# A nanobody against a lipocalin family protein

The surface this nanobody covers, on a lipocalin family protein from a Kofleriaceae bacterium, has two parts: strands and a loop bearing phenylalanines and a leucine, and a glycine-rich loop with exposed backbone and acidic residues nearby. All structures and binding outcomes here are computational estimates, and none has been measured.

Target sequence: MSRLVRFAVAAALTPLALTAAACGDDPSPLLGVWQVTAHTANPAGCDAEGPAVAEPPFIKFIEGEFFGQEFVERVDCTSATMCDEGGNLFGELYTEDIPNGLRSSIYASSGDSTACVLSGSRADATIVNGVLRIEKRSYASGTLAGVTCEPETAEAMLATLPCVELEVTTGTKVD

Starting nanobody: DVQLVESGGGLVQPGGSLRLSCAASESISGWRKLAWYRQGPGEQRELVAVIAGSGITFYADSVKGRFTISRDNAKNMVYLLMSNLRPEDTAVYYCNRLNGEPWGQGTQVTVSS

Computed backbone of the complex, before any changes:
């Protein structure tokens, strides 16, 4: 059988029942166009920022929903007015509140119970003193045997998976 | 033009399961949002499930908890695993990128005793 790559939305361990209307009431401060001022990637791990790498010159956060489930989506832009509204290639969908921002979490699995690779990423988009900062951490296991090879396993194990890449993006709001 | 071929439909009893497959004629790795739709007898085509490039999934309330959308970029395949099927799930099922054209022929799912 061919390998299947499955993804899952992060299961919210924090109950959303505290304020059923909170996510839909006020627009996120992330919304709108940001000029990217720096973008780095460290593919050797997550202990430090890496060197500067290619970046879109602008990014935009837009609101979206499917079936009443609301999210904020990052899109890449070639200018302040020319944005790919279909989303970036892997689509950062921000659904979880964090201090000063939102988090996008992705969990995936590849293979089966005899040869499974678990992976995930977290992108924390925050605004502090008017500066946008996105820290995206990518996690991946080696090949595992004897595990349930599903994205939910990656979610449950995320804290134990090696962090294999840190990407950092900073930006300023376009007026 | 992209060609989409849906398969895996059939006749099942209520409570049964099916796995639908969708083969695309070109790489889907750049397709940011993929979806399954269905069209019941005399009805308009309706969105059933969405999977984003990130792997985040969305489901209509009528299928949540019973259907699972997934994608395999390496094989250019989109899947819909359907479980606990009900007669009202009877429809022709189509895959596409969100708001995409053209449409394939679809695959018929019939749930009846």
């Amino acid at each position: 059988m061919s390998r299947l790559v499955r993804f899952a939305v992060a299961a919210a361990l924090t109950p959303l029942a505290l304020t059923a209307a909170a996510c839909g009431d006020d627009p996120s401060p992330l919304l709108g166009v940001w000029q990217v001022t720096a973008h780095t990637a460290n593919p050797a791990g997550c202990d430090a920022e890496g060197p500067a790498v290619a970046e879109p010159p602008f990014i935009k956060f837009i609101e979206g929903e499917f079936f009443g489930q609301e999210f904020v989506e990052r899109v890449d832009c070639t200018s302040a007015t020319m944005c790919d509204e279909g989303g970036n290639l892997f689509g950062e969908l921000y659904t979880e509140d964090i201090p000063n921002g939102l988090r996008s979490s992705i969990y995936a699995s590849s293979g089966d119970s005899t040869a499974c690779v678990l992976s995930g990423s977290r992108a924390d988009a925050t605004i502090v003193n008017g500066v946008l900062r996105i820290e995206k951490r990518s996690y991946a296991s080696g090949t595992l045997a004897g595990v349930t090879c599903e994205p939910e396993t990656a979610e449950a194990m995320l804290a134990t998976l090696p962090c294999v890449e840190l990407e950092v993006t900073t930006g300023t709001k376009v007026d | 033009d992209v060609q989409l071929v849906e398969s895996g439909g059939g006749l099942v009893q209520p409570g049964g399961s099916l796995r639908l497959s969708c083969a695309a004629s070109e790489s889907i790795s750049g397709w940011r949002k993929l979806a399954w739709y269905r069209q019941g007898p005399g009805e308009q085509r309706e969105l059933v499930a969405v999977i984003a490039g990130s792997g985040i999934t969305f489901y209509a309330d009528s299928v949540k908890g019973r259907f699972t959308i997934s994608r395999d970029n390496a094989k250019n395949m989109v899947y819909l695993l359907m479980s606990n099927l009900r007669p009202e799930d009877t429809a022709v099922y189509y895959c596409n990128r969100l708001n995409g054209e053209p449409w394939g022929q679809g695959t018929q799912v019939t749930v009846s005793s």

Numbering runs sequentially along each chain, without an antibody scheme, and all mutations are in the binder. Initially, binder Leu47, Val50, Ile56, Phe58, Ala60 and Leu98 cover the hydrophobic patch around target Phe66, Phe67 and Leu93. Binder Lys33 forms a salt bridge with target Glu73. Each variant is built on the best design so far and compared with it.

## Tyrosine in place of Ser54

With tyrosine in place of Ser54 in CDR2, predicted binding is weaker. The serine hydrogen-bonds with the backbone of target Phe90 and Gly91 and sits against Ile106. The variant has no reliable pose, so its contacts cannot explain the loss. Serine stays.

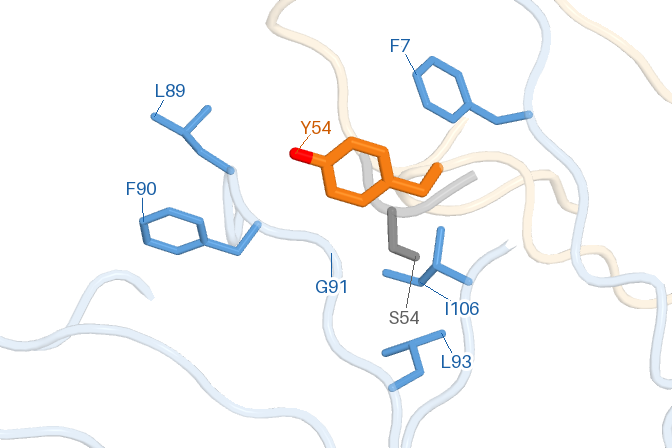
Tyrosine in place of Ser54 near target Phe90, Gly91 and Ile106, with the old side chain gray, the new one orange and target residues blue. Throughout, dashed lines are the polar contacts of just the one model drawn; the text follows the consensus of the predictions, so the two can differ.

## Proline in place of Arg32, tyrosine in place of Ser54

Pairing that tyrosine with proline in place of Arg32 in CDR1 is expected to help. Arginine's salt bridge to target Asp84 and its backbone hydrogen bonds disappear, while proline still rests on Gly86, Gly87 and Asn88. The pose shifts, and binder Tyr54 lies against target Phe90 and Ile106. Since tyrosine alone ranks worse, proline may permit a pose that accommodates the ring. Both are carried forward.

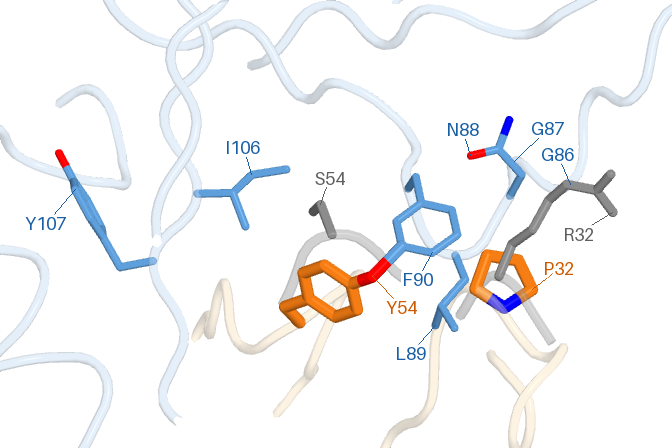
Proline in place of Arg32 and tyrosine in place of Ser54, with target Gly86 to Phe90 and Ile106.

## Leucine in place of Pro32

Leucine in place of Pro32 ranks far worse, so proline remains. No dependable pose emerges to compare with proline's fit on target Gly86 to Asn88. Proline restricts the backbone as leucine cannot, which may hold CDR1 in a suitable shape.

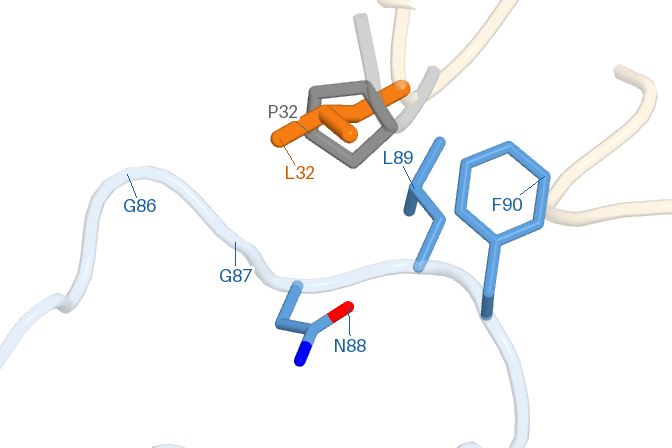
Leucine in place of Pro32, beside target Gly86 to Phe90.

## Asparagine in place of Tyr54 and Ile56

A variant with asparagine in place of both Tyr54 and Ile56 is predicted to bind more weakly and is dropped. Position 54 keeps target Ile106 but loses Phe90, while position 56 leaves Leu93 and only grazes Ser105. Small amides probably cover this hydrophobic surface poorly, though the two effects cannot be separated.

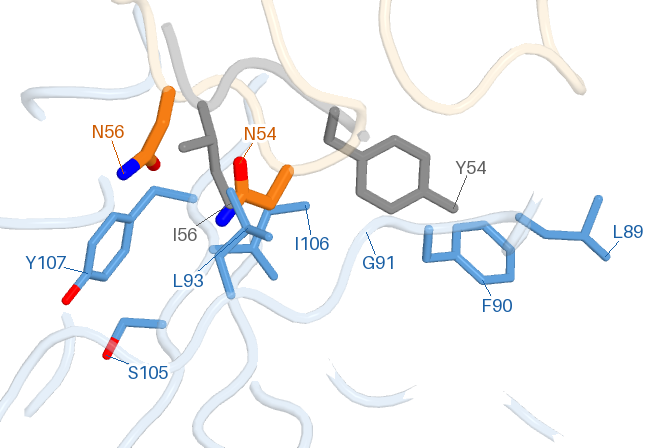
Asparagine in place of Tyr54 and Ile56, near target Phe90, Leu93, Ser105 and Ile106.

## Serine in place of Gly55 and Leu98

Putting serine in place of both Gly55 and Leu98 is expected to hurt. Position 55, previously without a steady contact, gains a hydrogen bond to the backbone of target Tyr107. Position 98, in CDR3, loses its packing against target Phe66. The lost packing may outweigh the new bond, but either mutation could be responsible. Neither is kept.

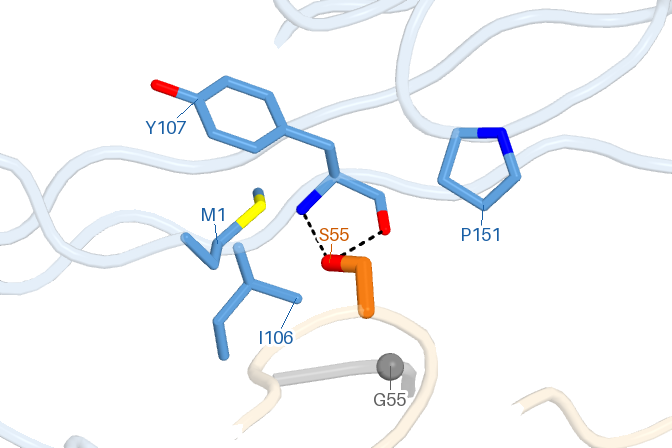
Serine in place of Gly55, near target Ile106 and Tyr107.

## Phenylalanine in place of Ala52

Phenylalanine in place of Ala52 is predicted to stabilize the complex. Alanine scarcely reaches target Leu93, whereas the ring meets Phe66, Phe71 and Leu93, apparently filling spare room in the hydrophobic patch. Binder Leu47 also gains contact with target Phe66, and binder Tyr54 with target Gly91. This becomes the best design so far.

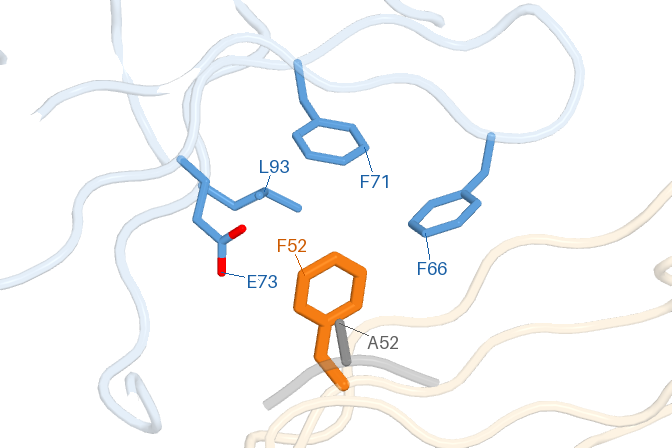
Phenylalanine in place of Ala52, with target Phe66, Phe71 and Leu93 and the old binder laid onto the new pose.

## Threonine in place of Pro32

Predicted binding is much weaker with threonine in place of Pro32, and the mutation is discarded. Proline now touches only target Gly86, while threonine hydrogen-bonds to that backbone and packs from Gly86 to Leu89. These added contacts do not explain the loss, which again suggests that proline's rigidity matters.

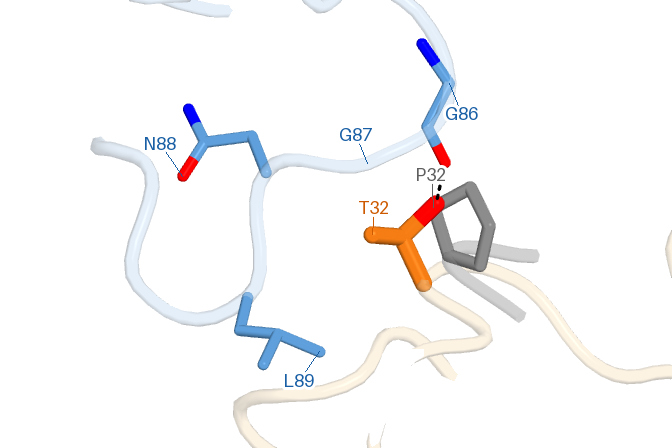
Threonine in place of Pro32, beside target Gly86 to Leu89.

## Proline in place of Gly53

Proline in place of Gly53 ranks worse, so glycine stays. The glycine has no lasting contact, and proline reaches target Leu89. Binder Tyr54 gains target Phe7, but binder Pro32 loses target Gly86. CDR2 may need a backbone shape here that proline cannot adopt.

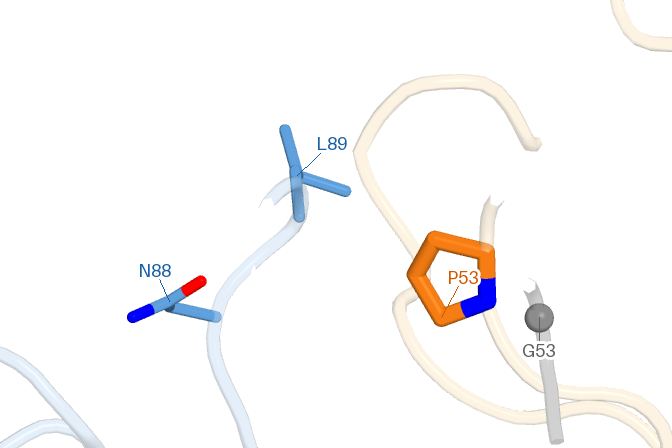
Proline in place of Gly53, near target Asn88 and Leu89.

## Tyrosine in place of Thr57

Tyrosine in place of Thr57 is predicted to destabilize the complex greatly and is not retained. Neither side chain touches the target consistently, so the effect seems indirect. The pose shifts, and although binder Pro32 gains target Asn88, binder Tyr54 loses target Gly91 and Ile106.

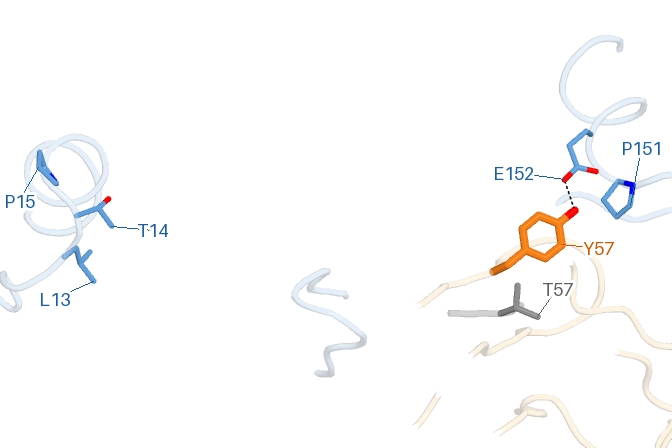
Tyrosine in place of Thr57, near target Leu13, Pro15 and Pro151.

## Leucine in place of Val50

With leucine in place of Val50, the nanobody is predicted to bind far more weakly. Both side chains contact target Phe66. Binder Tyr54 gains target Leu93, while binder Pro32 loses target Gly86. The longer side chain may crowd a snug site, though the contacts do not establish this. Valine remains.

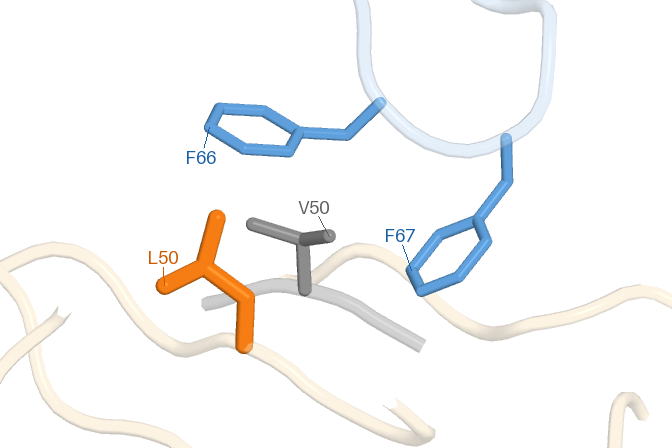
Leucine in place of Val50, beside target Phe66 and Phe67.

## Serine in place of Leu98

On its own, serine in place of Leu98 is expected to hurt badly. Leucine's contact with target Phe66 vanishes, and binder Phe52 also loses target Leu93. A short, polar side chain probably leaves the patch partly uncovered, which may also account for the earlier double-serine result. Leucine is kept.

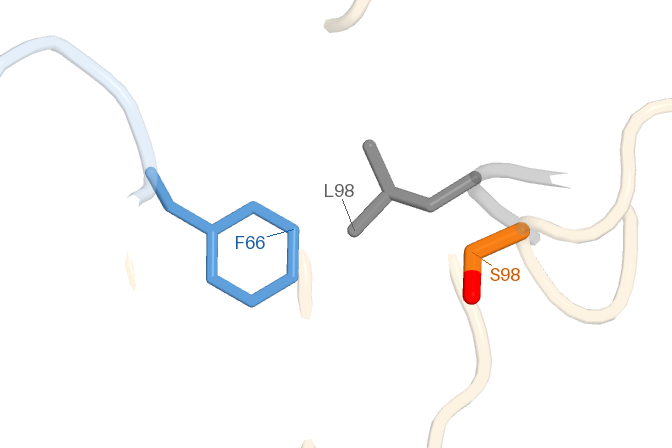
Serine in place of Leu98, near target Phe66.

## Histidine in place of Phe52, tyrosine in place of Phe58

Together, histidine in place of Phe52 and tyrosine in place of Phe58 rank far worse. Both original rings contact target Phe66, Phe71 and Leu93, and binder Phe58 also reaches target Phe67 and Gln69. More polar rings may be costly to bury here, but the pose is uncertain and neither mutation is isolated. Both phenylalanines stay.

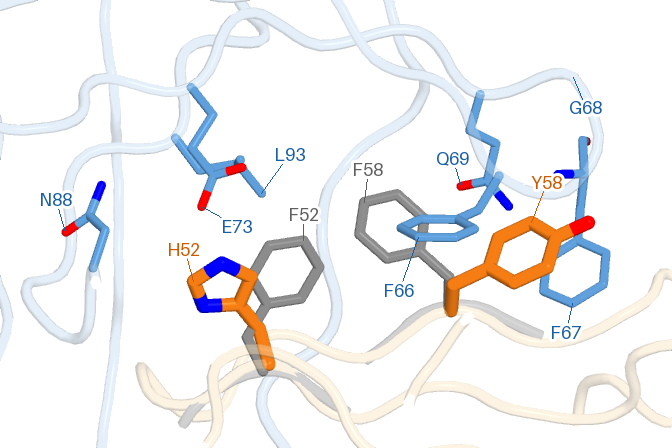
Histidine in place of Phe52 and tyrosine in place of Phe58, laid onto the earlier design's pose near target Phe66, Phe67, Gln69 and Leu93.

## Threonine in place of Tyr59

Threonine in place of Tyr59 gives stronger predicted binding and is carried forward. Tyrosine brushes target Phe67 and Gln69, and threonine only brushes Phe67. Binder Tyr54 gains target Asn88, so the benefit may come from a subtle adjustment of CDR2.

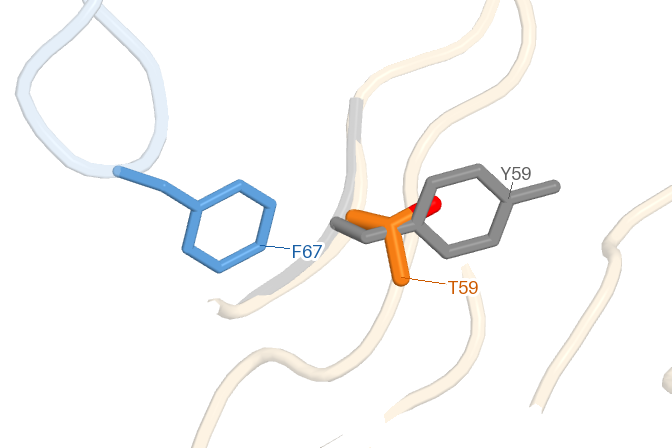
Threonine in place of Tyr59 near target Phe67, with the old binder laid onto the new pose.

## Arginine in place of Pro32, leucine in place of Phe52

Combining arginine in place of Pro32 with leucine in place of Phe52 makes predicted binding much weaker. Arginine forms a salt bridge with target Glu73 and a hydrogen bond to the Glu85 backbone, but binder Lys33 loses its bond to target Gly86. Leucine only skims target Phe66, giving up the ring's broad packing, and binder Tyr54 loses target Asn88 and Leu89. Either mutation could be responsible, and neither is kept.

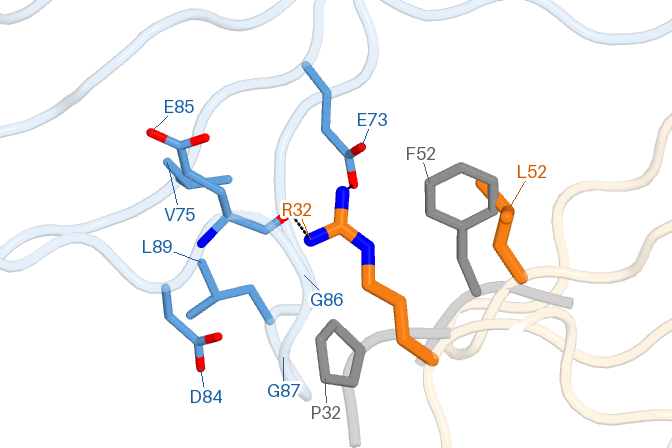
Arginine in place of Pro32 and leucine in place of Phe52, with target Glu73 and Asp84 to Gly87.

## Isoleucine in place of Trp31

With isoleucine in place of Trp31, the nanobody is predicted to bind more tightly, and the mutation is kept. Both residues make only glancing contact with target Leu89. Binder Tyr54 gains target Leu93 while binder Ile56 loses target Ile106, so the contacts offer no clear explanation.

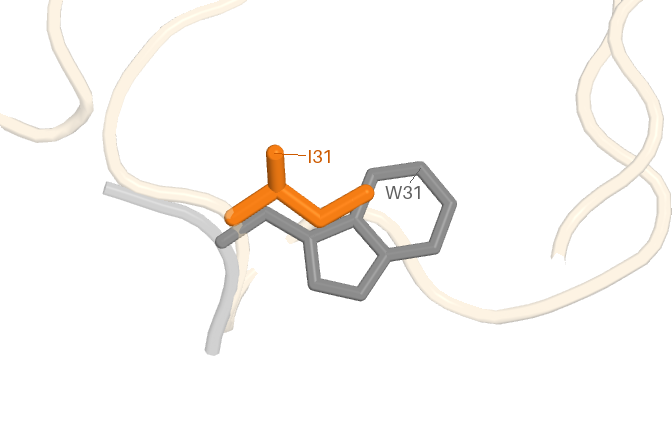
Isoleucine in place of Trp31, with no target residue close enough to be drawn.

## What this target wants from a binder

The best design overall carries Ile31, Pro32, Phe52, Tyr54 and Thr59, and its predicted binding is far stronger than at the start, with a confidently modelled interface.

Final nanobody: DVQLVESGGGLVQPGGSLRLSCAASESISGIPKLAWYRQGPGEQRELVAVIFGYGITFTADSVKGRFTISRDNAKNMVYLLMSNLRPEDTAVYYCNRLNGEPWGQGTQVTVSS

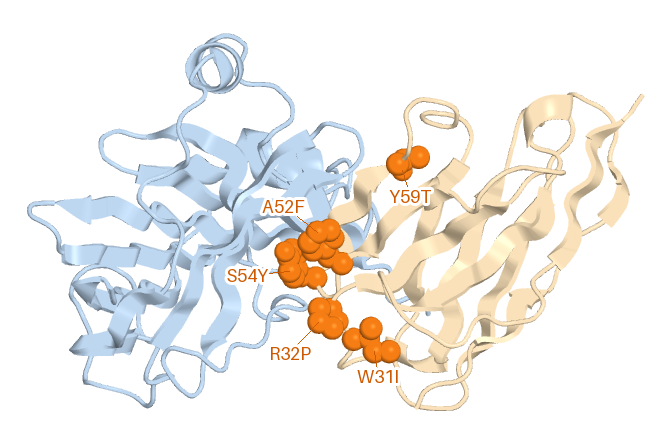
The final complex, with the target pale blue, the binder pale orange and side chains that differ from the start as orange spheres.

The predictions favor close hydrophobic packing around target Phe66, Phe67 and Leu93. The binder supplies this with phenylalanines at 52 and 58, compact valine at 50 and leucine at 98, supported by Leu47 and Ala60. Binder Ile56 ends up against target Phe7, Ala8 and Val9.

At the glycine-rich loop, they favor proline at 32 together with tyrosine at 54. That tyrosine finally spans target Asn88, Leu89, Gly91, Leu93 and Ile106 and hydrogen-bonds to Glu73, which also keeps its salt bridge with binder Lys33. At the margins, the smaller Ile31 and Thr59 are preferred to the original aromatic residues.

The predictions argue against replacing binder Pro32, making the hydrophobic contacts more polar, adding bulk at 50 or 57, and putting proline at 53. Several variants gain a hydrogen bond or salt bridge and still rank worse, so a new polar contact is not enough reason to keep a mutation.